Side-chain swaps in a minibinder against a DUF1579 family protein

The target was a DUF1579 family protein from Archangium, possibly a single domain of it. Its site was a surface of β-strands and adjoining loops, mostly hydrophobic or polar, with a charged patch to one side. The binder was a 64-residue helical minibinder that met this surface with its first two helices. All structures and outcomes here came from a predictive model, and binding was never measured.

Target sequence: MDTSRKTALATDSRIDPQAERFMEETVHHAQPCSAHALLASWAGTWKVRTRNWMGSWVESTGTVKMRMTLGGRYLEETYTSTVLGHSFEGRTVYGYDNAQDVFVMMTYGSMGTGLTLREGTLDASGRVITFRNATGGSERVVIRMEGPNALVAEMFDGEPGPDEVRVVEARYTRARSVWGLGT

Starting binder: MKKELVKFILVYLLVSIFYFFLPRKERKAVREFFEDLKKSDDEEEFKEILEDFAKKMKEARKKR

Co-folded model of the target and the binder:
Amino acid sequence: MDTSRKTALATDSRIDPQAERFMEETVHHAQPCSAHALLASWAGTWKVRTRNWMGSWVESTGTVKMRMTLGGRYLEETYTSTVLGHSFEGRTVYGYDNAQDVFVMMTYGSMGTGLTLREGTLDASGRVITFRNATGGSERVVIRMEGPNALVAEMFDGEPGPDEVRVVEARYTRARSVWGLGT
Amino acid sequence: MKKELVKFILVYLLVSIFYFFLPRKERKAVREFFEDLKKSDDEEEFKEILEDFAKKMKEARKKR
């Protein structure tokens, strides 16, 4: 009985039914859901060990800090890494679009001025999200939750199938925020 | 000649800290560049490989 009528009566007596339905759908899709809670479980500080296929395997390391923002709707990541006195800063914004039922991942960093947008789906296990480039480029990023303190991200280049090549494997382990600073 | 190789090994290590953040075509160009370097020990081949890499990176960036 109390669908959208209470809202209409509280604001104005003559609301177009189509406008009322649009407003109800907008409010529903603005609320965080279980997918946002899943992303929130990644919040914290991580050490990342990465293997990069660049014609041979090259290891790099970095620090990641992740924080939920905007009322639990986005997970914002900062990545930092330094080698030979040179530093890189990377950023990632993860989200979940309730209207389209997809995860989103947007990356950018201090090596350029562009960005990459990816869309992702969670598998049946509830522990693996596969992101693909939103513009149709042949690549994917697979993020696997291996417990509350471990994430593994893998990147694959190339068309799906036998010619696809794994080019990055990044292993995340939680850092001790307070005690790490003391030791 | 050895100095030039050392410089490219250093660049190789530098790229490793942001490789994930590169667009796919730039990552591909990086892999091909270092594969080609491993096959060559000739200064003229080195210059050709560097020029090819620069061309591939320019082409990769054109579609952004």

Every swap was made in the binder, and each design was built on the running best and compared with it. Residues mentioned below belong to the target if numbered 52 or higher, and otherwise to the binder.

1. The swaps S16I and I17L, both in helix 1, were strongly disfavored by the calculation. Ile16 reached target Met54 but lost the backbone hydrogen bond that Ser16 had made to Ser60, while Leu17 kept the packing of Ile17 on Ser81, Val83 and Phe88. Binder Leu10 and Tyr12 also lost contacts, suggesting that the bulkier residue at 16 may have unseated the helix.

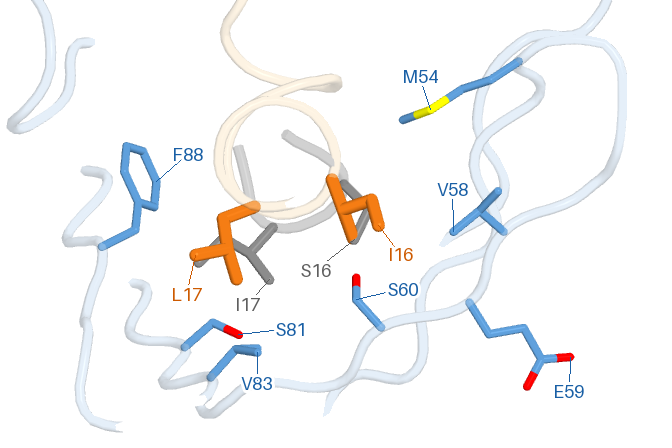
S16I and I17L near target Val58, Ser60 and Phe88, with old side chains gray, new ones orange and target residues blue. The close-ups each come from a single predicted structure, whose polar contacts are dashed; the description keeps to bonds found in a majority of the models.

2. I17L with F34I was computed to be unfavorable. In helix 2, Ile34 lay against target Met54, which Phe34 had only grazed. Leu17, however, left Ser81 and Val83 and scarcely reached Phe88, and the binder's backbone bond to Ser60 disappeared. The gain on helix 2 apparently did not offset the loosening of helix 1.

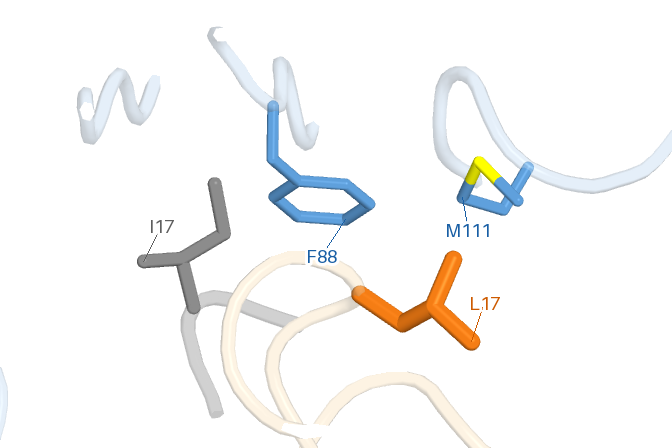
I17L beside target Phe88 and Met111, with the old binder superimposed on the new pose.

3. For Y12K and F18I, the predicted effect was positive. Lys12 gave up the tyrosine's hydrogen bond to the backbone of target Met54 but still packed on Met54 and Val58 and bonded to Ser56, as suits a long carbon chain with a polar tip. Ile18 kept the contacts with Phe88 and Met111, and binder Leu14 gained Leu84. Neither aromatic ring seemed necessary, although the contacts did not clearly explain the gain. Both swaps were carried forward in the new running best.

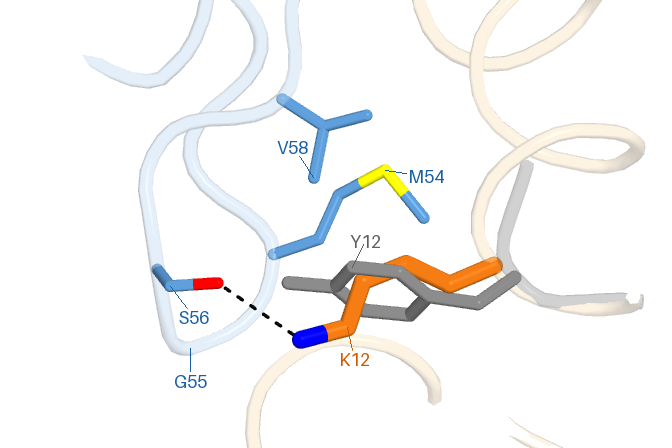
Y12K beside target Met54, Ser56 and Val58.

4. K12W and S16W were computed to be highly unfavorable, and the model could not place the binder with confidence. Ser16 had sat against target Val58 with its backbone bonded to Asn52, and Lys12 had lain one helical turn away. Two indole rings probably needed more room than this close approach allowed.

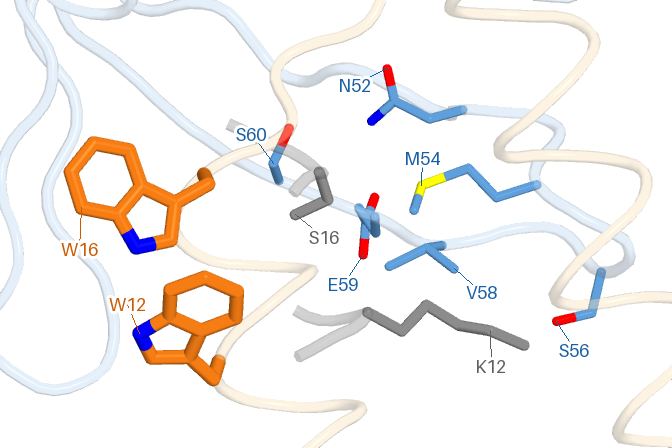
K12W and S16W near target Asn52, Met54 and Val58, with the variant overlaid on the earlier pose.

5. The helix 2 swaps F34E and E35K were disfavored by the calculation. Glu34 kept the contact with target Met54, extended it along the loop and hydrogen-bonded to Ser56, but Lys35 lost the hold of Glu35 on Gly55. Binder Arg24 also lost its bond to Ser138, and Arg31 left Val167. The new polar contacts may have come at the expense of the helix's fit elsewhere.

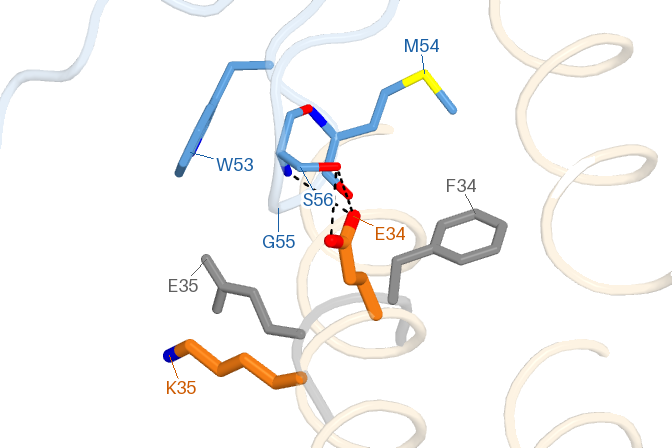
F34E and E35K beside target Met54, Gly55 and Ser56.

6. I17D with F34W had a large negative predicted effect. Asp17 traded the isoleucine's packing for hydrogen bonds to target Ser60 and Ser81, while Trp34 reached Asn52 as well as Met54. The binder shifted, losing contacts at Lys12, Leu14 and Ser16. Burying a carboxylate near Val83 and Phe88 was plausibly costly, though the large indole could also have moved the binder.

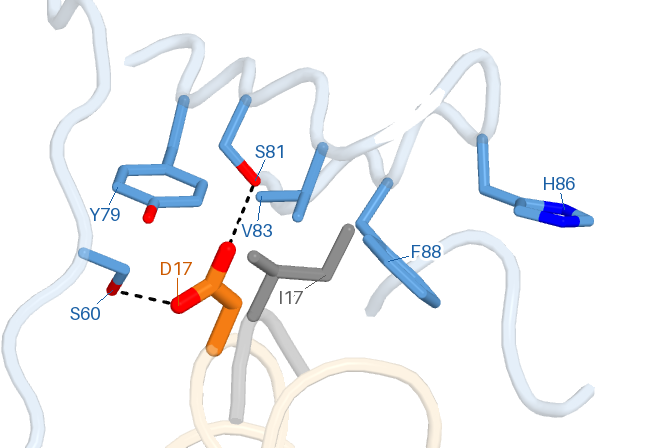
I17D among target Ser60, Ser81, Val83 and Phe88.

7. The calculation strongly disfavored I17E and F21M, which yielded no reliable pose. Binder Phe21 had spread across target Tyr79, Phe88, Gly90, Thr107 and Met111, a surface that a flexible methionine might fill less well. Glu17 again brought negative charge to a partly hydrophobic spot. Either swap could have been responsible.

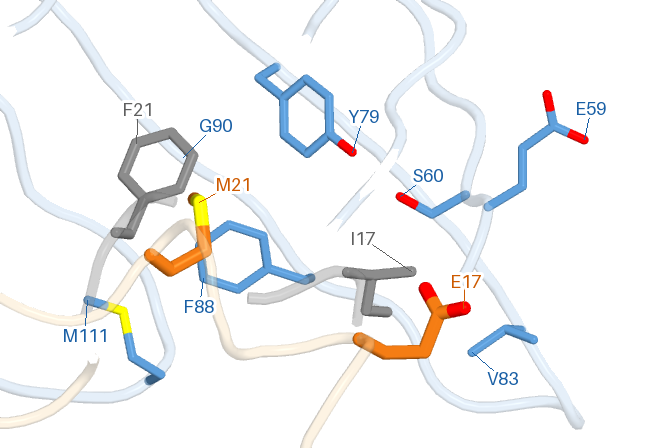
I17E and F21M near target Tyr79, Val83 and Phe88, with the variant overlaid on the earlier pose.

8. I17S and K38Y were computed to be about neutral, leaving the running best in place. Ser17 lost the isoleucine's packing but made a backbone hydrogen bond to target Tyr79, and binder Leu14 picked up Val83 and Phe88, perhaps in compensation. Tyr38, in helix 2, lost the lysine's bond to Gly55. Position 17 evidently could do without a hydrophobic side chain.

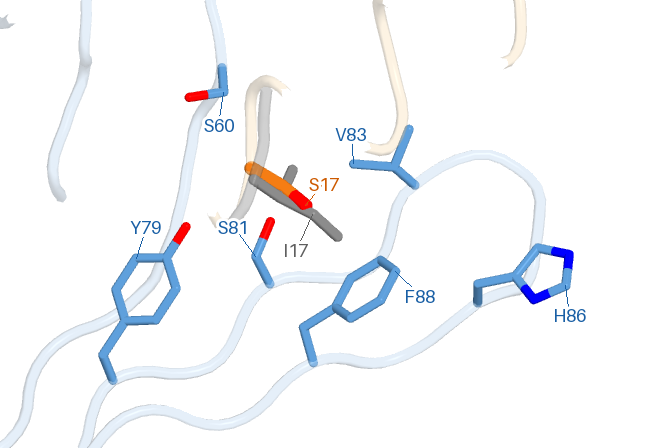
I17S near target Tyr79, Val83 and Phe88.

9. The predicted effect of S16L and F34M was strongly negative, with no dependable placement of the binder. Methionine seemed a reasonable substitute for Phe34 against target Met54. Leucine added bulk where Ser16 had fitted against Val58, making it the likelier cause, although the pairing left this unproven.

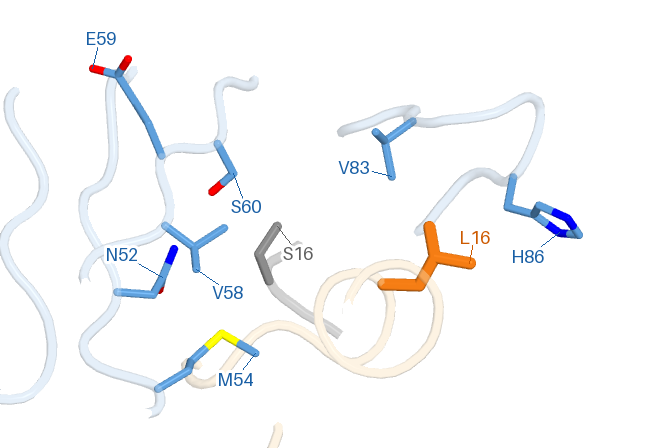
S16L near target Asn52, Val58 and Ser60, with the variant overlaid on the earlier pose.

10. K12Y and S16L were heavily disfavored by the calculation, and the pose was again uncertain. Tyrosine at 12 had been accommodated against target Met54 and Val58 in the starting binder, so suspicion fell on Leu16. Every enlargement at 16 had now accompanied a large predicted loss, consistent with a tight space against the target's strands.

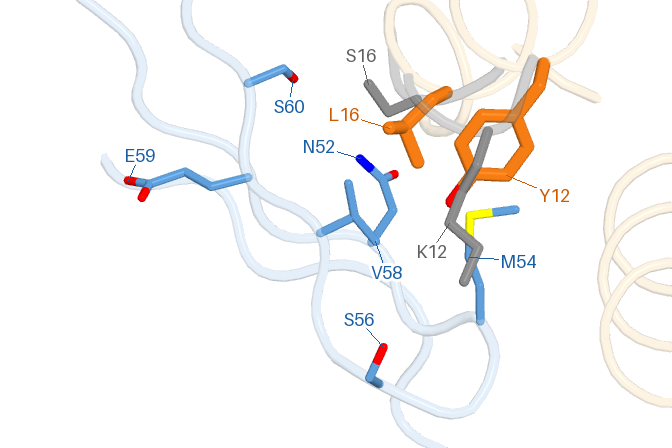
K12Y and S16L near target Met54, Val58 and Ser60.

11. F21L and L22N, at the end of helix 1 and in the following loop, were computed to be very unfavorable. Leu21 kept target Thr107 and found Tyr108 but lost the rest of the phenylalanine's broad footprint. Residue 22 remained marginal, brushing Glu139 instead of Met111. The binder moved and Lys12 lost Ser56 and Val58, suggesting that the ring at 21 had helped fix its position.

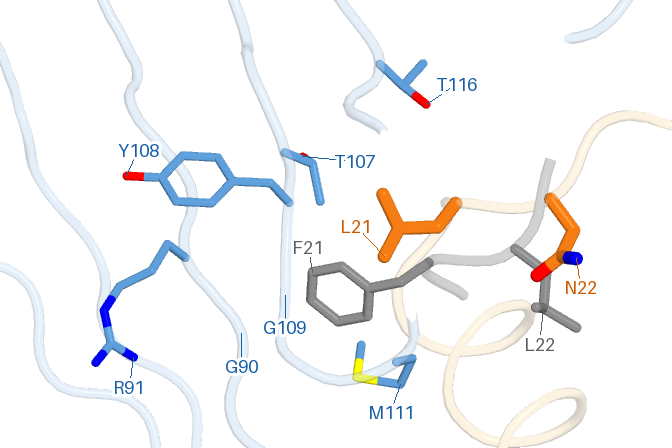
F21L and L22N near target Thr107, Tyr108 and Met111.

12. S16A and I17H were favored by the calculation. Ala16 stayed against target Val58, and its backbone bonded to Ser60 as well as Asn52. His17 packed on Ser60, Val83 and Phe88, hydrogen-bonded to the backbone of Thr61, and bonded through its own backbone to Tyr79. A small residue beside a polar ring plausibly suited this mixed surface, despite some lost packing at binder Leu13, Phe20 and Phe21. The swaps' separate contributions were unknown, and both were carried forward in the new running best.

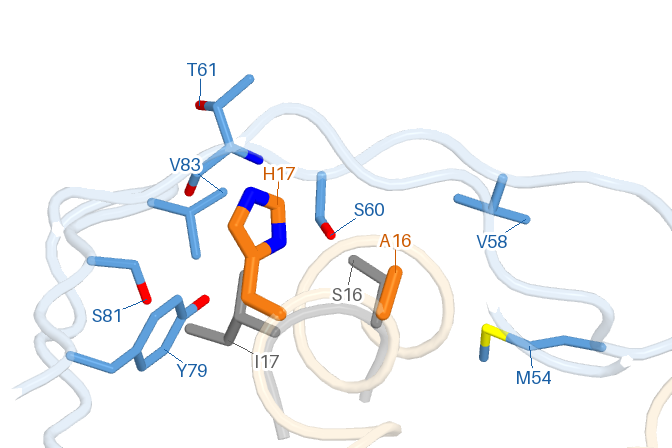
S16A and I17H among target Val58, Ser60, Thr61, Tyr79 and Val83.

13. L10I and A29V had essentially no predicted effect, and neither was kept. Ile10, in helix 1, only skimmed target Leu84, on which Leu10 had packed. Position 29, in helix 2, made no lasting target contact with either side chain. Both positions appeared peripheral.

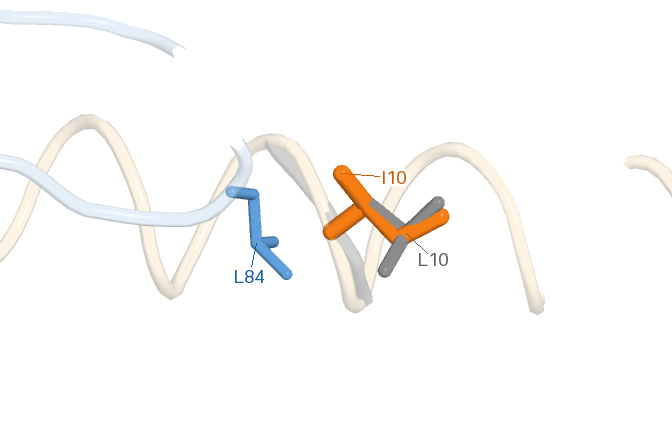
L10I beside target Leu84.

14. L10V with Y19Q was computed to be severely unfavorable and gave no trustworthy pose. In helix 1, Tyr19 had packed on target Asn52, Trp53, Met54, Val167 and Val168 and hydrogen-bonded to the backbone of Trp53. Glutamine can form hydrogen bonds but lacks the ring's broad face. Since weakening the contact between position 10 and Leu84 had just been tolerated, the loss of Tyr19 was the more probable cause.

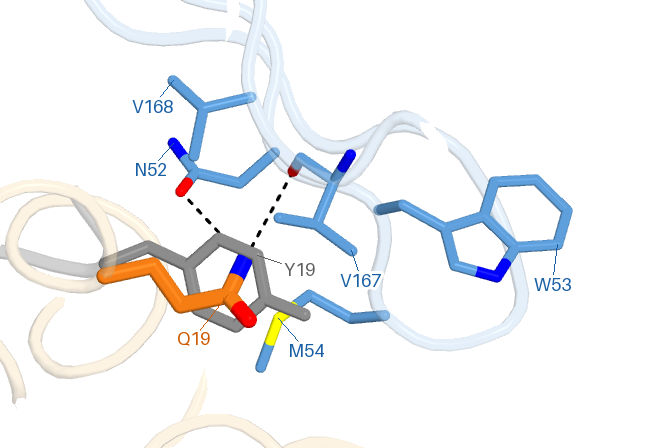
Y19Q among target Trp53, Met54, Val167 and Val168.

15. For L14V and R27H, the predicted effect was sharply negative, and the binder could not be confidently positioned. Leu14, in helix 1, had covered target Val83, Leu84, His86 and Phe88. Arg27, in helix 2, had packed on Met155 and formed salt bridges with Glu139 and Asp157, despite the nearby positive charge of Arg118. A shorter, mostly uncharged histidine would be unlikely to keep those bridges, though valine also reduced the hydrophobic surface at 14.

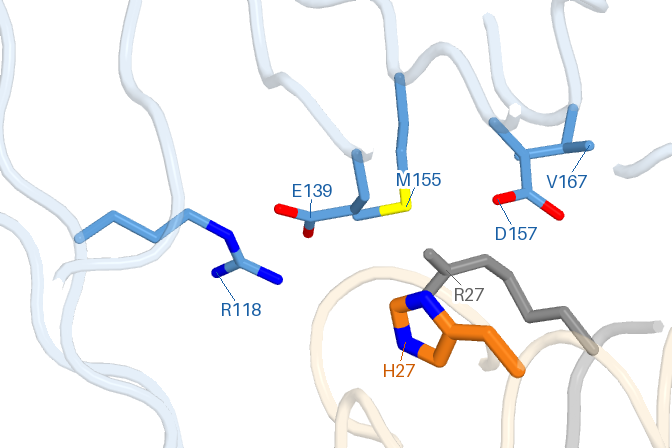
R27H near target Arg118, Glu139, Met155 and Asp157.

16. F21H and R27Q were strongly disfavored by the calculation, which settled on no convincing pose. His21 put a smaller, more polar ring where phenylalanine had met target Tyr79, Gly90, Thr107 and Met111. Gln27 removed the charge that had paired with Glu139 and Asp157. Both losses may have mattered.

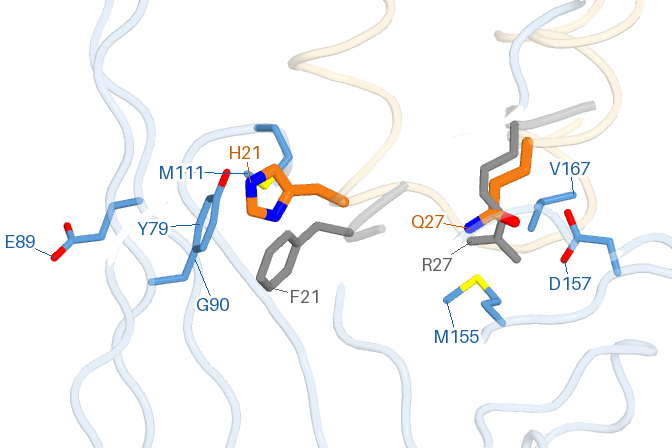
F21H and R27Q near target Tyr79, Met111 and Asp157, with the variant overlaid on the earlier pose.

17. L14V with E51K was computed to make little difference and was not kept. Val14 lost target His86 but held Val83, Leu84 and Phe88, and binder Leu13 moved onto Val83 and Leu84. Position 51, in the binder's helix 3, had no steady target contact before or after. This tolerance of valine pointed to R27H as the main problem in design 15.

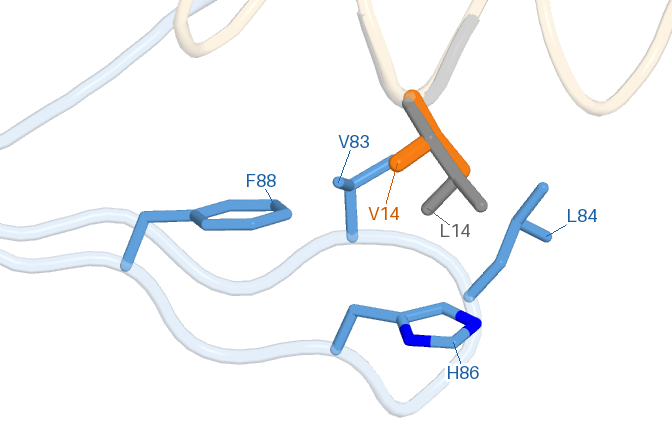
L14V beside target Val83, Leu84, His86 and Phe88.

The best overall was design 12, which carried Y12K, S16A, I17H and F18I. The calculation favored it over the starting binder and modelled its interface with confidence.

Final binder: MKKELVKFILVKLLVAHIYFFLPRKERKAVREFFEDLKKSDDEEEFKEILEDFAKKMKEARKKR

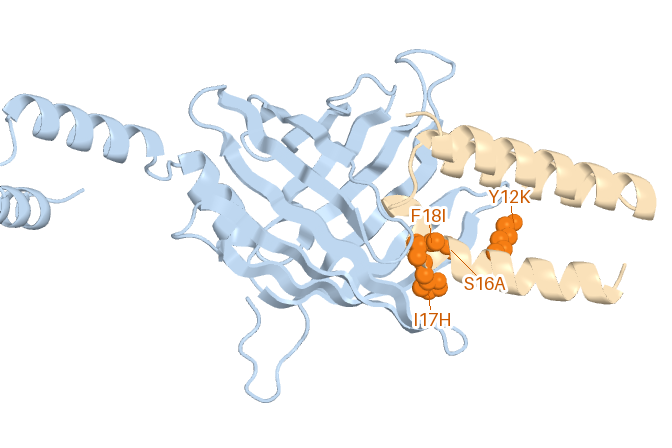
The final complex, with the target pale blue, the binder pale orange and side chains that differ from the start shown as orange spheres.

The predictions favored a closely seated first helix, with a small residue such as alanine at binder position 16 against target Val58. Beside it, they favored histidine at 17, able both to pack and to hydrogen-bond, though isoleucine and serine were also accommodated. The interface appeared to rest on Tyr19 against target Trp53 and Met54, Phe21 against Tyr79 and Met111, and a long, positive Arg27 reaching Glu139 and Asp157. Binder Phe20, Arg24 and Arg31 also contacted the target but were never varied.

There was more freedom elsewhere in the binder: lysine served at 12, and aliphatic side chains at 10, 14 and 18. The predictions argued against bulk at 16, acidic residues or leucine at 17, replacing the rings at 19 and 21, and removing the charge at 27. Because swaps were always made in pairs, these preferences remain inferences from the pattern across designs.